Researcher: The target is a rhodanese-related sulfurtransferase from Actinomycetospora, with this sequence: MYQEMSVHELAEGLERRDVVLLDVRDADHFAAGHIPGSLPVRLPDLPGRLRDPEDELWVRLFGARRPVLIRVGVVGDAERSIDAAAILGEVGVESYVVAGGTRAWSAAGRPLNRRW

The starting binder is an antibody Fv: VH: DVQLQESGPSLVKPSQTLSLTCSVTGDSIFYGVWSWIRKFPGNRLEYMGYVKYRDRTNYNPSLKSRISITRDTSKNQYYLDLNSVTTEDTATYYCANLNRGYWGQGTLVTVSA VL: DIVLTQSPATLSVTPGNSVSLSCRASQSVSMQLHWYQQKSHESPRLLIKYAYYRQSGIPSRFRGRGRGTRFRLSINSVETEDFGMYFCQQTKNNQLTFGGGTKLEIK

Modelled complex:
Amino acid sequence: MYQEMSVHELAEGLERRDVVLLDVRDADHFAAGHIPGSLPVRLPDLPGRLRDPEDELWVRLFGARRPVLIRVGVVGDAERSIDAAAILGEVGVESYVVAGGTRAWSAAGRPLNRRW
Amino acid sequence: DVQLQESGPSLVKPSQTLSLTCSVTGDSIFYGVWSWIRKFPGNRLEYMGYVKYRDRTNYNPSLKSRISITRDTSKNQYYLDLNSVTTEDTATYYCANLNRGYWGQGTLVTVSA
Amino acid sequence: DIVLTQSPATLSVTPGNSVSLSCRASQSVSMQLHWYQQKSHESPRLLIKYAYYRQSGIPSRFRGRGRGTRFRLSINSVETEDFGMYFCQQTKNNQLTFGGGTKLEIK
Repeated sequence: MYQEMSVHELAEGLERRDVVLLDVRDADHFAAGHIPGSLPVRLPDLPGRLRDPEDELWVRLFGARRPVLIRVGVVGDAERSIDAAAILGEVGVESYVVAGGTRAWSAAGRPLNRRW
Repeated sequence: DVQLQESGPSLVKPSQTLSLTCSVTGDSIFYGVWSWIRKFPGNRLEYMGYVKYRDRTNYNPSLKSRISITRDTSKNQYYLDLNSVTTEDTATYYCANLNRGYWGQGTLVTVSA
Repeated sequence: DIVLTQSPATLSVTPGNSVSLSCRASQSVSMQLHWYQQKSHESPRLLIKYAYYRQSGIPSRFRGRGRGTRFRLSINSVETEDFGMYFCQQTKNNQLTFGGGTKLEIK
């Protein structure tokens, strides 16, 4: 299951550290400009990362030391966002597709990072 | 291969609590969304609720005052408790992981004096 | 509450012919509409997820389409194994509801 999240909601969640943002676009788009704090994720790797207790993403989502609910935002094209949502849903994680992606983020006057 | 199996009483008296168990094999219930669905006479399906990681739940608003869904990851089981049943709660009860398309075989529960 | 209305309630068809089943939502569910088949004395079987995505092992004669409030499930060249109940289900905003079903039966 997935929902939508506005760039305003995303910014608030990132500031409060109650959102993990996944960027499932290709590497070139990520390097050219991405929302600060986003994690680049190759879709083939995502299922394994979500089941590995040593993975940073796993610890943030399922780790006992994180009492605050973590929402998962997704930036990508429609098909990749749907695929990521399906993978996340299989492990019980609800995801939020970021409405308008990096374009809407920039249009709201917010900075993008470049490179890793 | 993930398998789900319902167990519990087939007959419950009005005003009692209906309690069912879903036993899951083939994967850990730590991951995933674990639901209860029921089918009434006349083939109407009703989503009842789910439980997932951190014991988070979601309940059908029409049942919220009398439903509880819990899990025990050490036994790889999750449970349905439905309080204050009436004859209108007679249905076949399914446990399911809807995201992955896995369902138990269903168990008929009759509520009758 | 999002109400799903399925039509027709019963659809009689001769094997080999094609059919289309309708599901209408009382408000937009975007693409969060899924299709199930249930045969007598069996559990529901997920056919199509997110309006379009046929699940593994489901024959290509099953096709879903739609977005928002109007959805259809098509079955090209119905086979005898296809008879049974068909349900749509939506998952928008964690308010999971099922349609009333369409019975597909032999003519």

How does it sit on the target?

Modeller: Every structure and outcome here is a computed prediction, plausible but untested. Numbering runs sequentially along each chain, and binder residues are marked heavy or light.

In CDR-H1, heavy F30 and Y31 rest against a hydrophobic patch around target W58 and F62. Heavy G32 and V33 meet target V91 and G92, where a helix ends, while CDR-H2 reaches toward the loop containing target R66. The light chain covers target M1, Y2 and I82.

Researcher: The first design is heavy G32L. The glycine makes a backbone-to-backbone hydrogen bond with target V91. Does leucine sacrifice binding strength?

Modeller: Yes, predicted strength falls sharply, and the antibody can no longer be placed reliably on the target. Backbones this close probably leave no room for a leucine side chain. The starting design remains the parent sequence, the one on which new replacements are made.

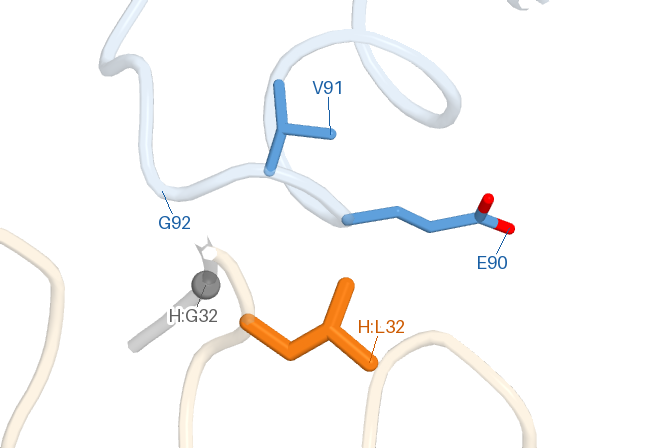
Heavy G32L is shown with the old residue in gray, the new side chain in orange, and target E90, V91 and G92 in blue. Only one of the repeated predictions is pictured each time, with dashes for its possible hydrogen bonds; the text follows the consensus of the predictions, so the two can differ.

Researcher: Next, heavy R56Y comes with light Y53R. The heavy arginine grazes target L69, and the light tyrosine lies against target I82. Is this an improvement over the parent sequence?

Modeller: Yes, it is a predicted improvement, and both replacements carry forward. Light R53 still touches target I82 and adds a salt bridge to target D83, while heavy Y56 has no stable contact. Charge pairing may help, but the replacements arrive together, so neither can take the credit.

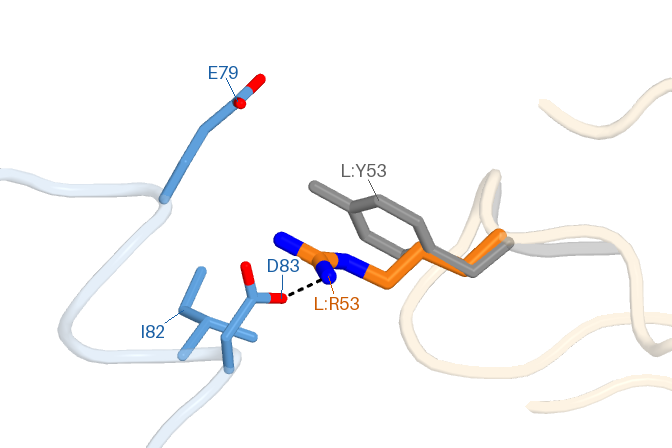
Light Y53R is shown beside target E79, I82 and D83.

Researcher: Heavy N99, in CDR-H3, rests on target G89 and hydrogen-bonds to its backbone. How would binding shift with heavy N99D?

Modeller: Predicted binding would probably not shift. Aspartate stays against target G89 and bonds to the backbone of target M1 instead. The similarly sized side chain seems to trade one polar contact for another. The parent sequence keeps asparagine.

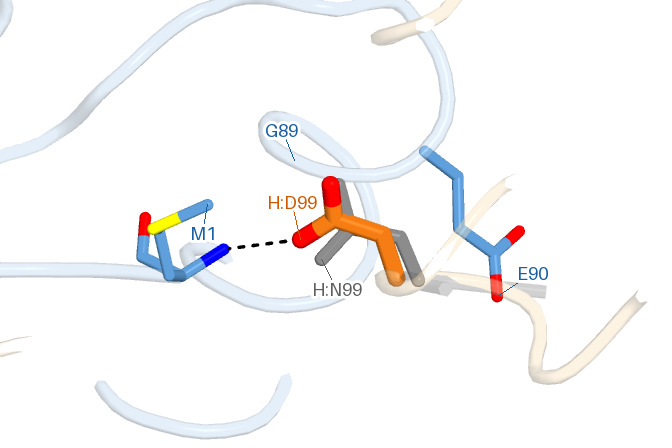
Heavy N99D is shown with target M1, G89 and E90.

Researcher: Heavy R54, in CDR-H2, currently hydrogen-bonds to the backbone of target G63. Should I prioritize heavy R54N when choosing binders to make?

Modeller: Yes, modelled binding rises, and the replacement joins the parent sequence. Asparagine hydrogen-bonds to target R65 through both its backbone and side chain, bonds to the backbone of target R66, and nestles against target R65 and L69. Heavy D55 also gains a salt bridge to target R65, and heavy Y53 reaches target L69. A short, neutral residue probably lets CDR-H2 settle closer to this positively charged loop.

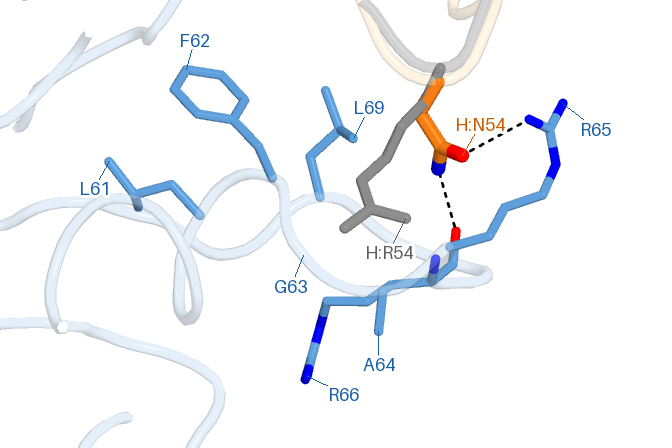
Heavy R54N is shown alongside target L61 through R66 and L69.

Researcher: Neighbouring heavy Y53 lies against target F62, L69, G92 and V93. Can I order heavy Y53V without worrying about losing binding?

Modeller: No, binding is expected to drop steeply. Valine touches only target F62. Heavy K52 loses its hydrogen bond to target G92, and heavy N54 loses part of its hold on target R65. Valine is hydrophobic but probably too short to span the surface the ring covers, so tyrosine stays.

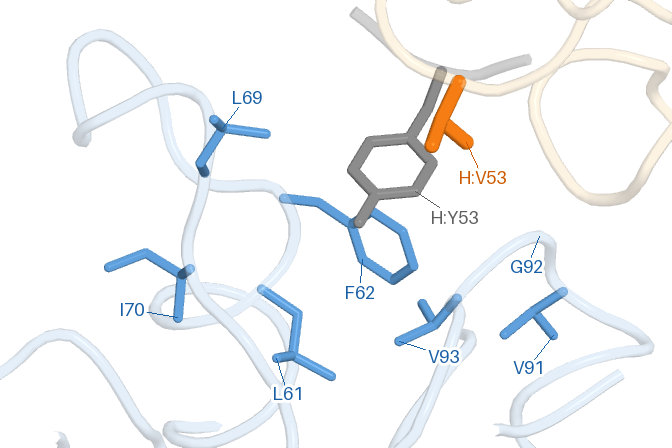
Heavy Y53V is shown among target residues including F62, L69, G92 and V93.

Researcher: Light Y52, in CDR-L2, only brushes target I82. Does light Y52S sacrifice binding strength?

Modeller: No, predicted strength is preserved. Serine makes no lasting contact, though heavy N99 and light L96 pick up contacts with target M1, and light N93 with target Q3. The ring seems to contribute little at this edge. The parent sequence is unchanged.

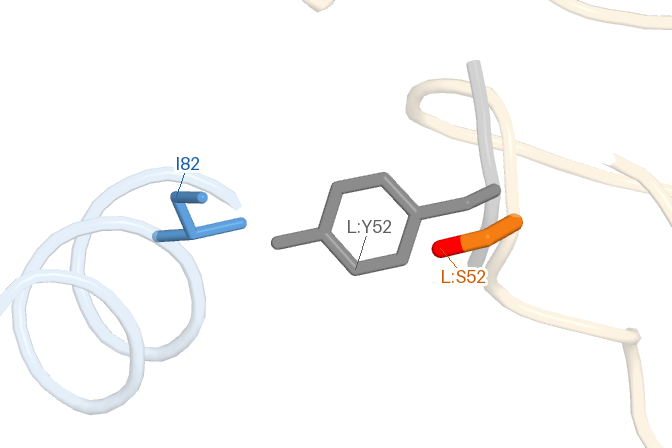
Light Y52S is shown near target I82.

Researcher: In the current parent sequence, heavy Y56 leans on target L69 and hydrogen-bonds to the backbone of target R66. Is heavy Y56S an improvement?

Modeller: No, it is a predicted step backward. Serine holds neither contact, heavy Y53 comes away from target L69 and V93, and heavy V33 leaves target G92. Serine keeps a hydroxyl but lacks the ring's reach, which may help seat CDR-H2. Tyrosine is retained.

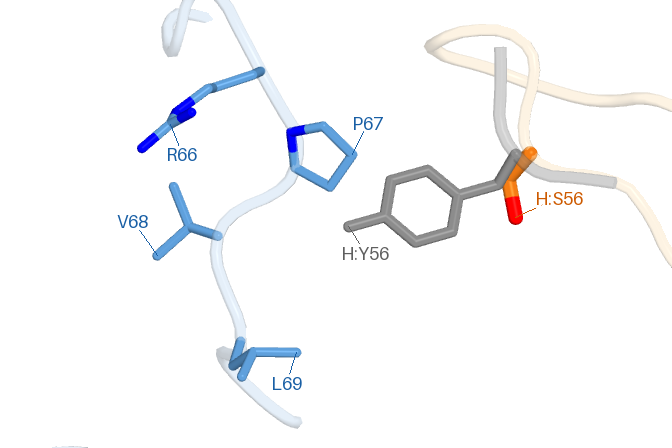
Heavy Y56S is shown with target R66, P67, V68 and L69.

Researcher: Back at heavy G32, whose backbone bonds to target V91, how would binding shift with heavy G32P?

Modeller: It is predicted to weaken greatly, and no trustworthy bound arrangement emerges. Proline lacks a backbone amide hydrogen, adds bulk and restricts the loop's shape, any of which could spoil the close approach. Glycine stays.

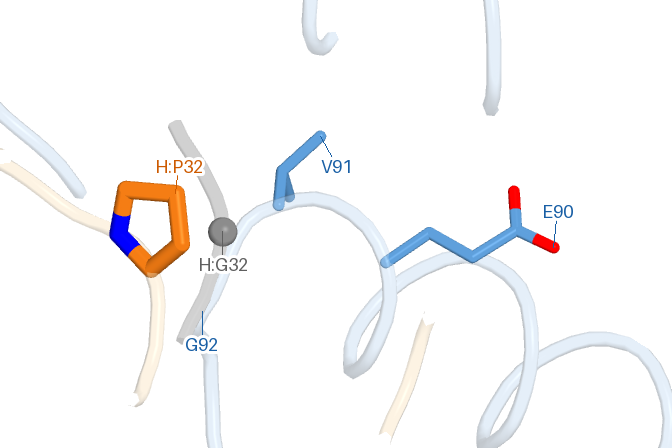
Heavy G32P is shown beside target E90, V91 and G92.

Researcher: Heavy F30 rests on target W58 and F62. Heavy Y31 touches target R51, F62 and V91 and hydrogen-bonds to target W58. Should I prioritize a design combining heavy F30T and Y31L?

Modeller: No, deprioritize it, because computed binding falls a long way. Threonine has no consistent contact, and leucine keeps only target F62 and V91. Heavy Y53 and N54 lose contacts too, although light Y50 gains some. The aromatic pair probably covers this patch better than smaller residues can, but the loss cannot be assigned to either replacement alone. Neither is kept.

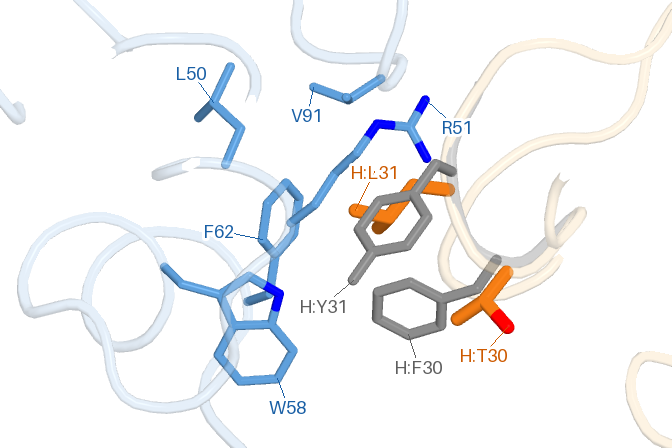
Heavy F30T and Y31L are shown with target L50, R51, W58, F62 and V91.

Researcher: Another design pairs heavy F30W with heavy G32V, changing the ring on target W58 and F62 and the glycine bonded to target V91. Can I order it without risking binding?

Modeller: No, predicted binding drops severely, and the complex is too uncertain to read contacts from. Valine is the natural suspect, given the other replacements of heavy G32, but tryptophan's own effect is unknown. The parent sequence stands.

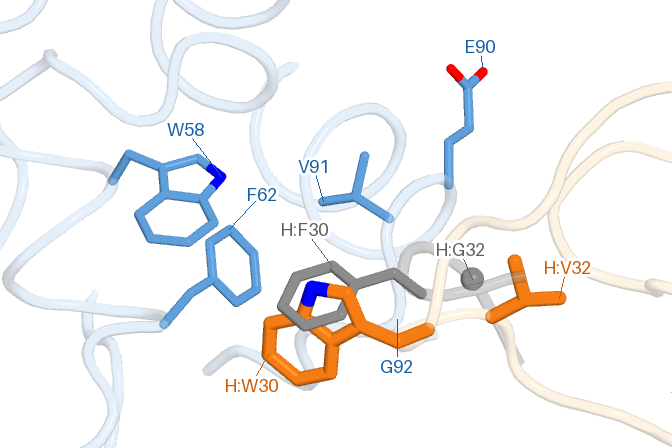
Heavy F30W and G32V are shown with target W58, F62, E90, V91 and G92.

Researcher: Heavy Y53N replaces the ring lying across target F62, L69, G92 and V93. Does that sacrifice strength?

Modeller: Yes, modelled strength is lost, so tyrosine remains. Asparagine touches target F62 and hydrogen-bonds to the backbones of target V91 and G92, while heavy N54 loses contacts with target R65 and R66. The new bonds may explain why it fares less badly than valine, but they apparently cannot substitute for the ring.

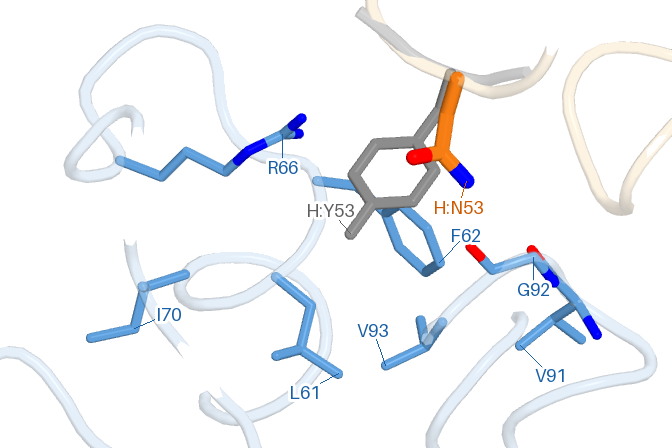
Heavy Y53N is shown among target residues including F62, V91, G92 and V93.

Researcher: Light Q55, in CDR-L2, has no regular contact with the target. Is light Q55N an improvement over the parent sequence?

Modeller: No, it is predicted to be on par and is not adopted. Asparagine also stays out of contact, so shortening this amide probably changes little at the interface.

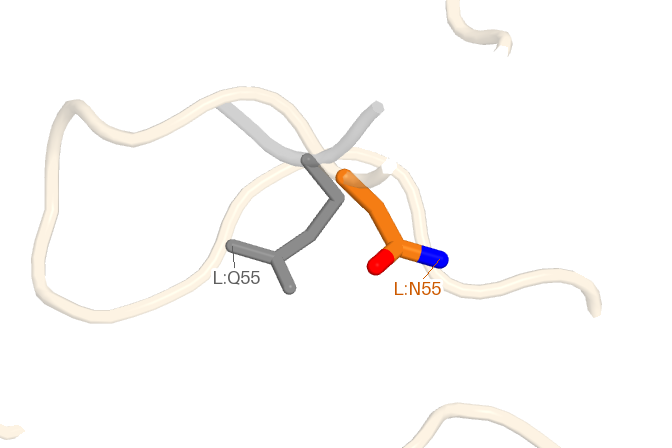
Light Q55N is shown with no target residue near enough to draw.

Researcher: Heavy D55, in CDR-H2, forms a salt bridge with target R65. How would binding shift with heavy D55R?

Modeller: It is expected to weaken. Arginine finds no steady partner, and heavy N54 loses hydrogen bonds with target R65 and R66. A positive charge facing these arginines probably pushes the loops apart. Aspartate stays.

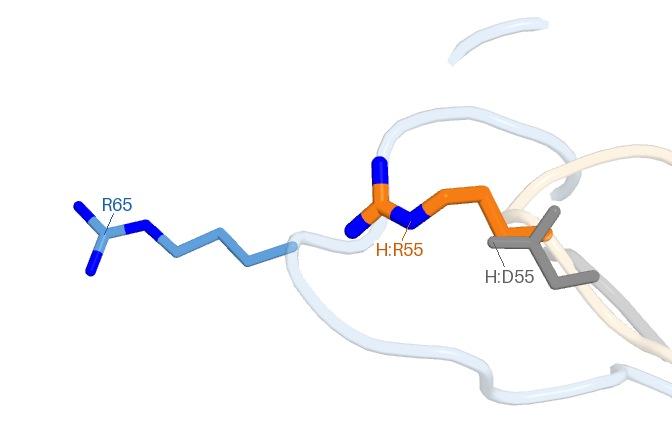
Heavy D55R is shown near target R65.

Researcher: Heavy V33, in CDR-H1, touches target G92. Should I prioritize heavy V33F?

Modeller: Yes, predicted binding rises, and this design becomes the parent sequence. Phenylalanine spreads across target M1, G89, G92, V93 and E94, probably filling space that valine leaves open. CDR-H2 adjusts too: heavy K52 meets target L69, heavy N54 bonds to the backbone of target F62, and heavy Y56 meets target R65. Some contacts go, including the heavy D55 salt bridge, which suggests that the bridge itself is dispensable.

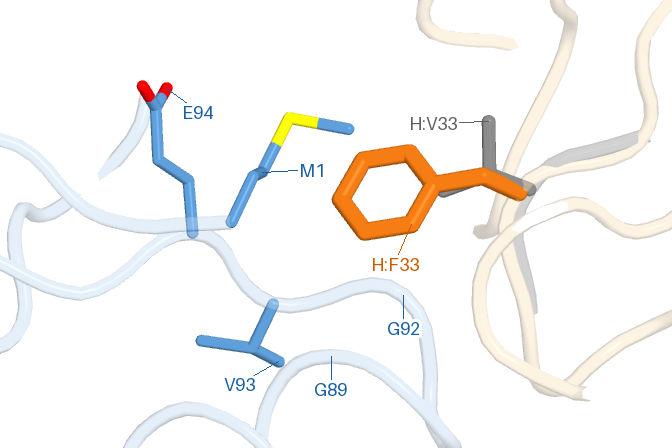
Heavy V33F is shown with target M1, G89, G92, V93 and E94.

Researcher: With phenylalanine next door, heavy G32 still bonds to the backbone of target V91. Can I order heavy G32L in this setting without losing binding?

Modeller: No, a large drop is predicted again, with no dependable placement on the target. The extra packing next door apparently cannot compensate for crowding here, so glycine is kept.

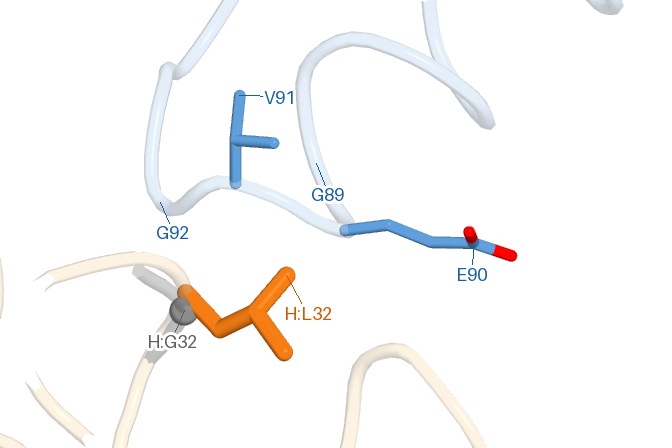
Heavy G32L is laid onto the earlier design's pose, beside target G89, E90, V91 and G92.

Researcher: Heavy F33 covers target M1, G89, G92, V93 and E94. Does heavy F33M sacrifice binding strength?

Modeller: No, computed strength holds. Methionine keeps target M1, G92 and E94. Heavy Y56 leaves target R65, but the heavy D55 salt bridge returns, along with contacts from heavy Y53 and N99. A long hydrophobic side chain seems to serve about as well as a ring. Phenylalanine stays in the parent sequence.

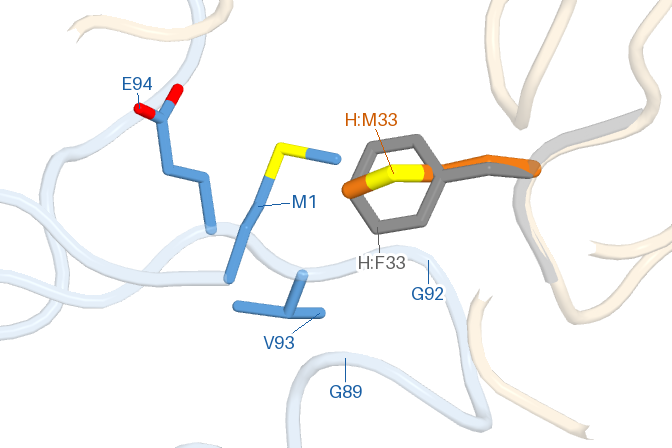
Heavy F33M is shown with target M1, G89, G92, V93 and E94.

Researcher: Light R53 now forms salt bridges with target E79 and D83, bonds to the backbone of target E79 and rests on target I82. Is light R53A an improvement?

Modeller: No, predicted binding is about level, and arginine stays. Alanine loses those contacts, light Y50 leaves target I82, and light Y52 leaves target E79, while light N93 gains a hydrogen bond to target Q3. The contacts do not readily explain so little change, though salt bridges exposed to water often add little net stability.

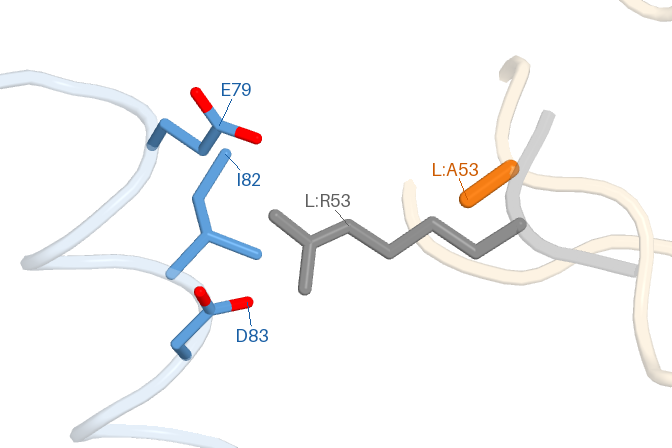
Light R53A is shown beside target E79, I82 and D83.

Researcher: Light Y52 now hydrogen-bonds to target E79. How would binding shift with light Y52Q?

Modeller: Little or no shift is predicted. Glutamine makes no persistent contact, which, as with serine, suggests that this position contributes little. It is not carried forward.

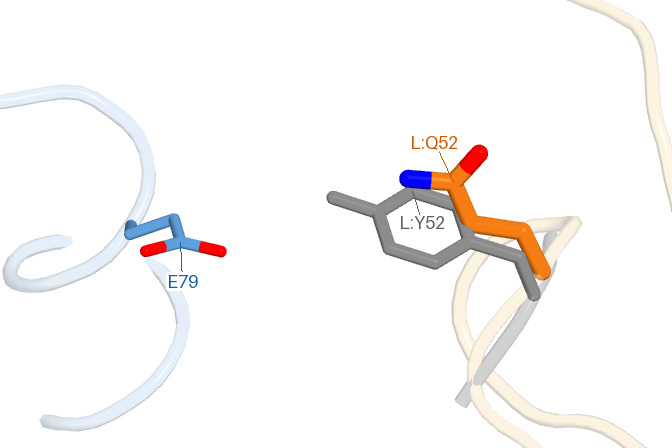
Light Y52Q is shown near target E79.

Researcher: Which design comes out best overall?

Modeller: The one carrying heavy V33F, R54N and R56Y with light Y53R. It is predicted to bind far better than the starting design, and its interface is modelled with confidence. Its sequence is: VH: DVQLQESGPSLVKPSQTLSLTCSVTGDSIFYGFWSWIRKFPGNRLEYMGYVKYNDYTNYNPSLKSRISITRDTSKNQYYLDLNSVTTEDTATYYCANLNRGYWGQGTLVTVSA VL: DIVLTQSPATLSVTPGNSVSLSCRASQSVSMQLHWYQQKSHESPRLLIKYAYRRQSGIPSRFRGRGRGTRFRLSINSVETEDFGMYFCQQTKNNQLTFGGGTKLEIK

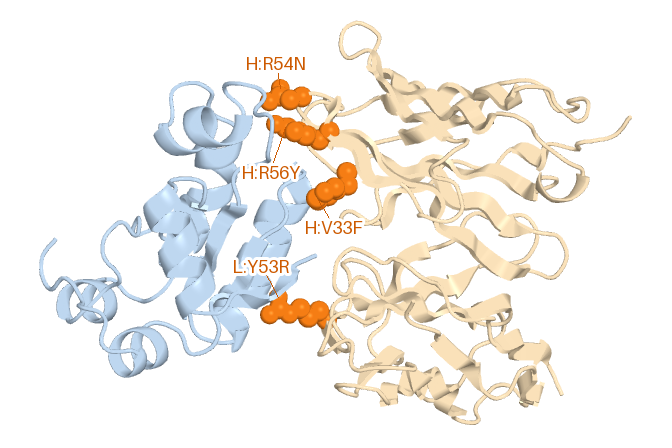
The whole final complex is shown with the target in pale blue, the binder in pale orange, and side chains that differ from the start as orange spheres.

Researcher: So what does this target want from a binder?

Modeller: The predictions favor an interface carried by CDR-H1 and CDR-H2. They favor glycine at heavy 32, bonded backbone to backbone with target V91, and a large hydrophobic residue such as phenylalanine or methionine at heavy 33. Aromatic rings suit heavy 30 and 31, judged as a pair, over target W58 and F62. Tyrosine suits heavy 53, across target F62, L69 and G92, and heavy 56, against target R65 and L69. At heavy 54, short, neutral asparagine is preferred to arginine.

They argue against adding a side chain at heavy 32, shrinking those aromatic residues, or placing positive charge at heavy 54 or 55 near target R65. Light 52, 53 and 55 and heavy 99 tolerate the replacements described, so they look like the safer places to vary.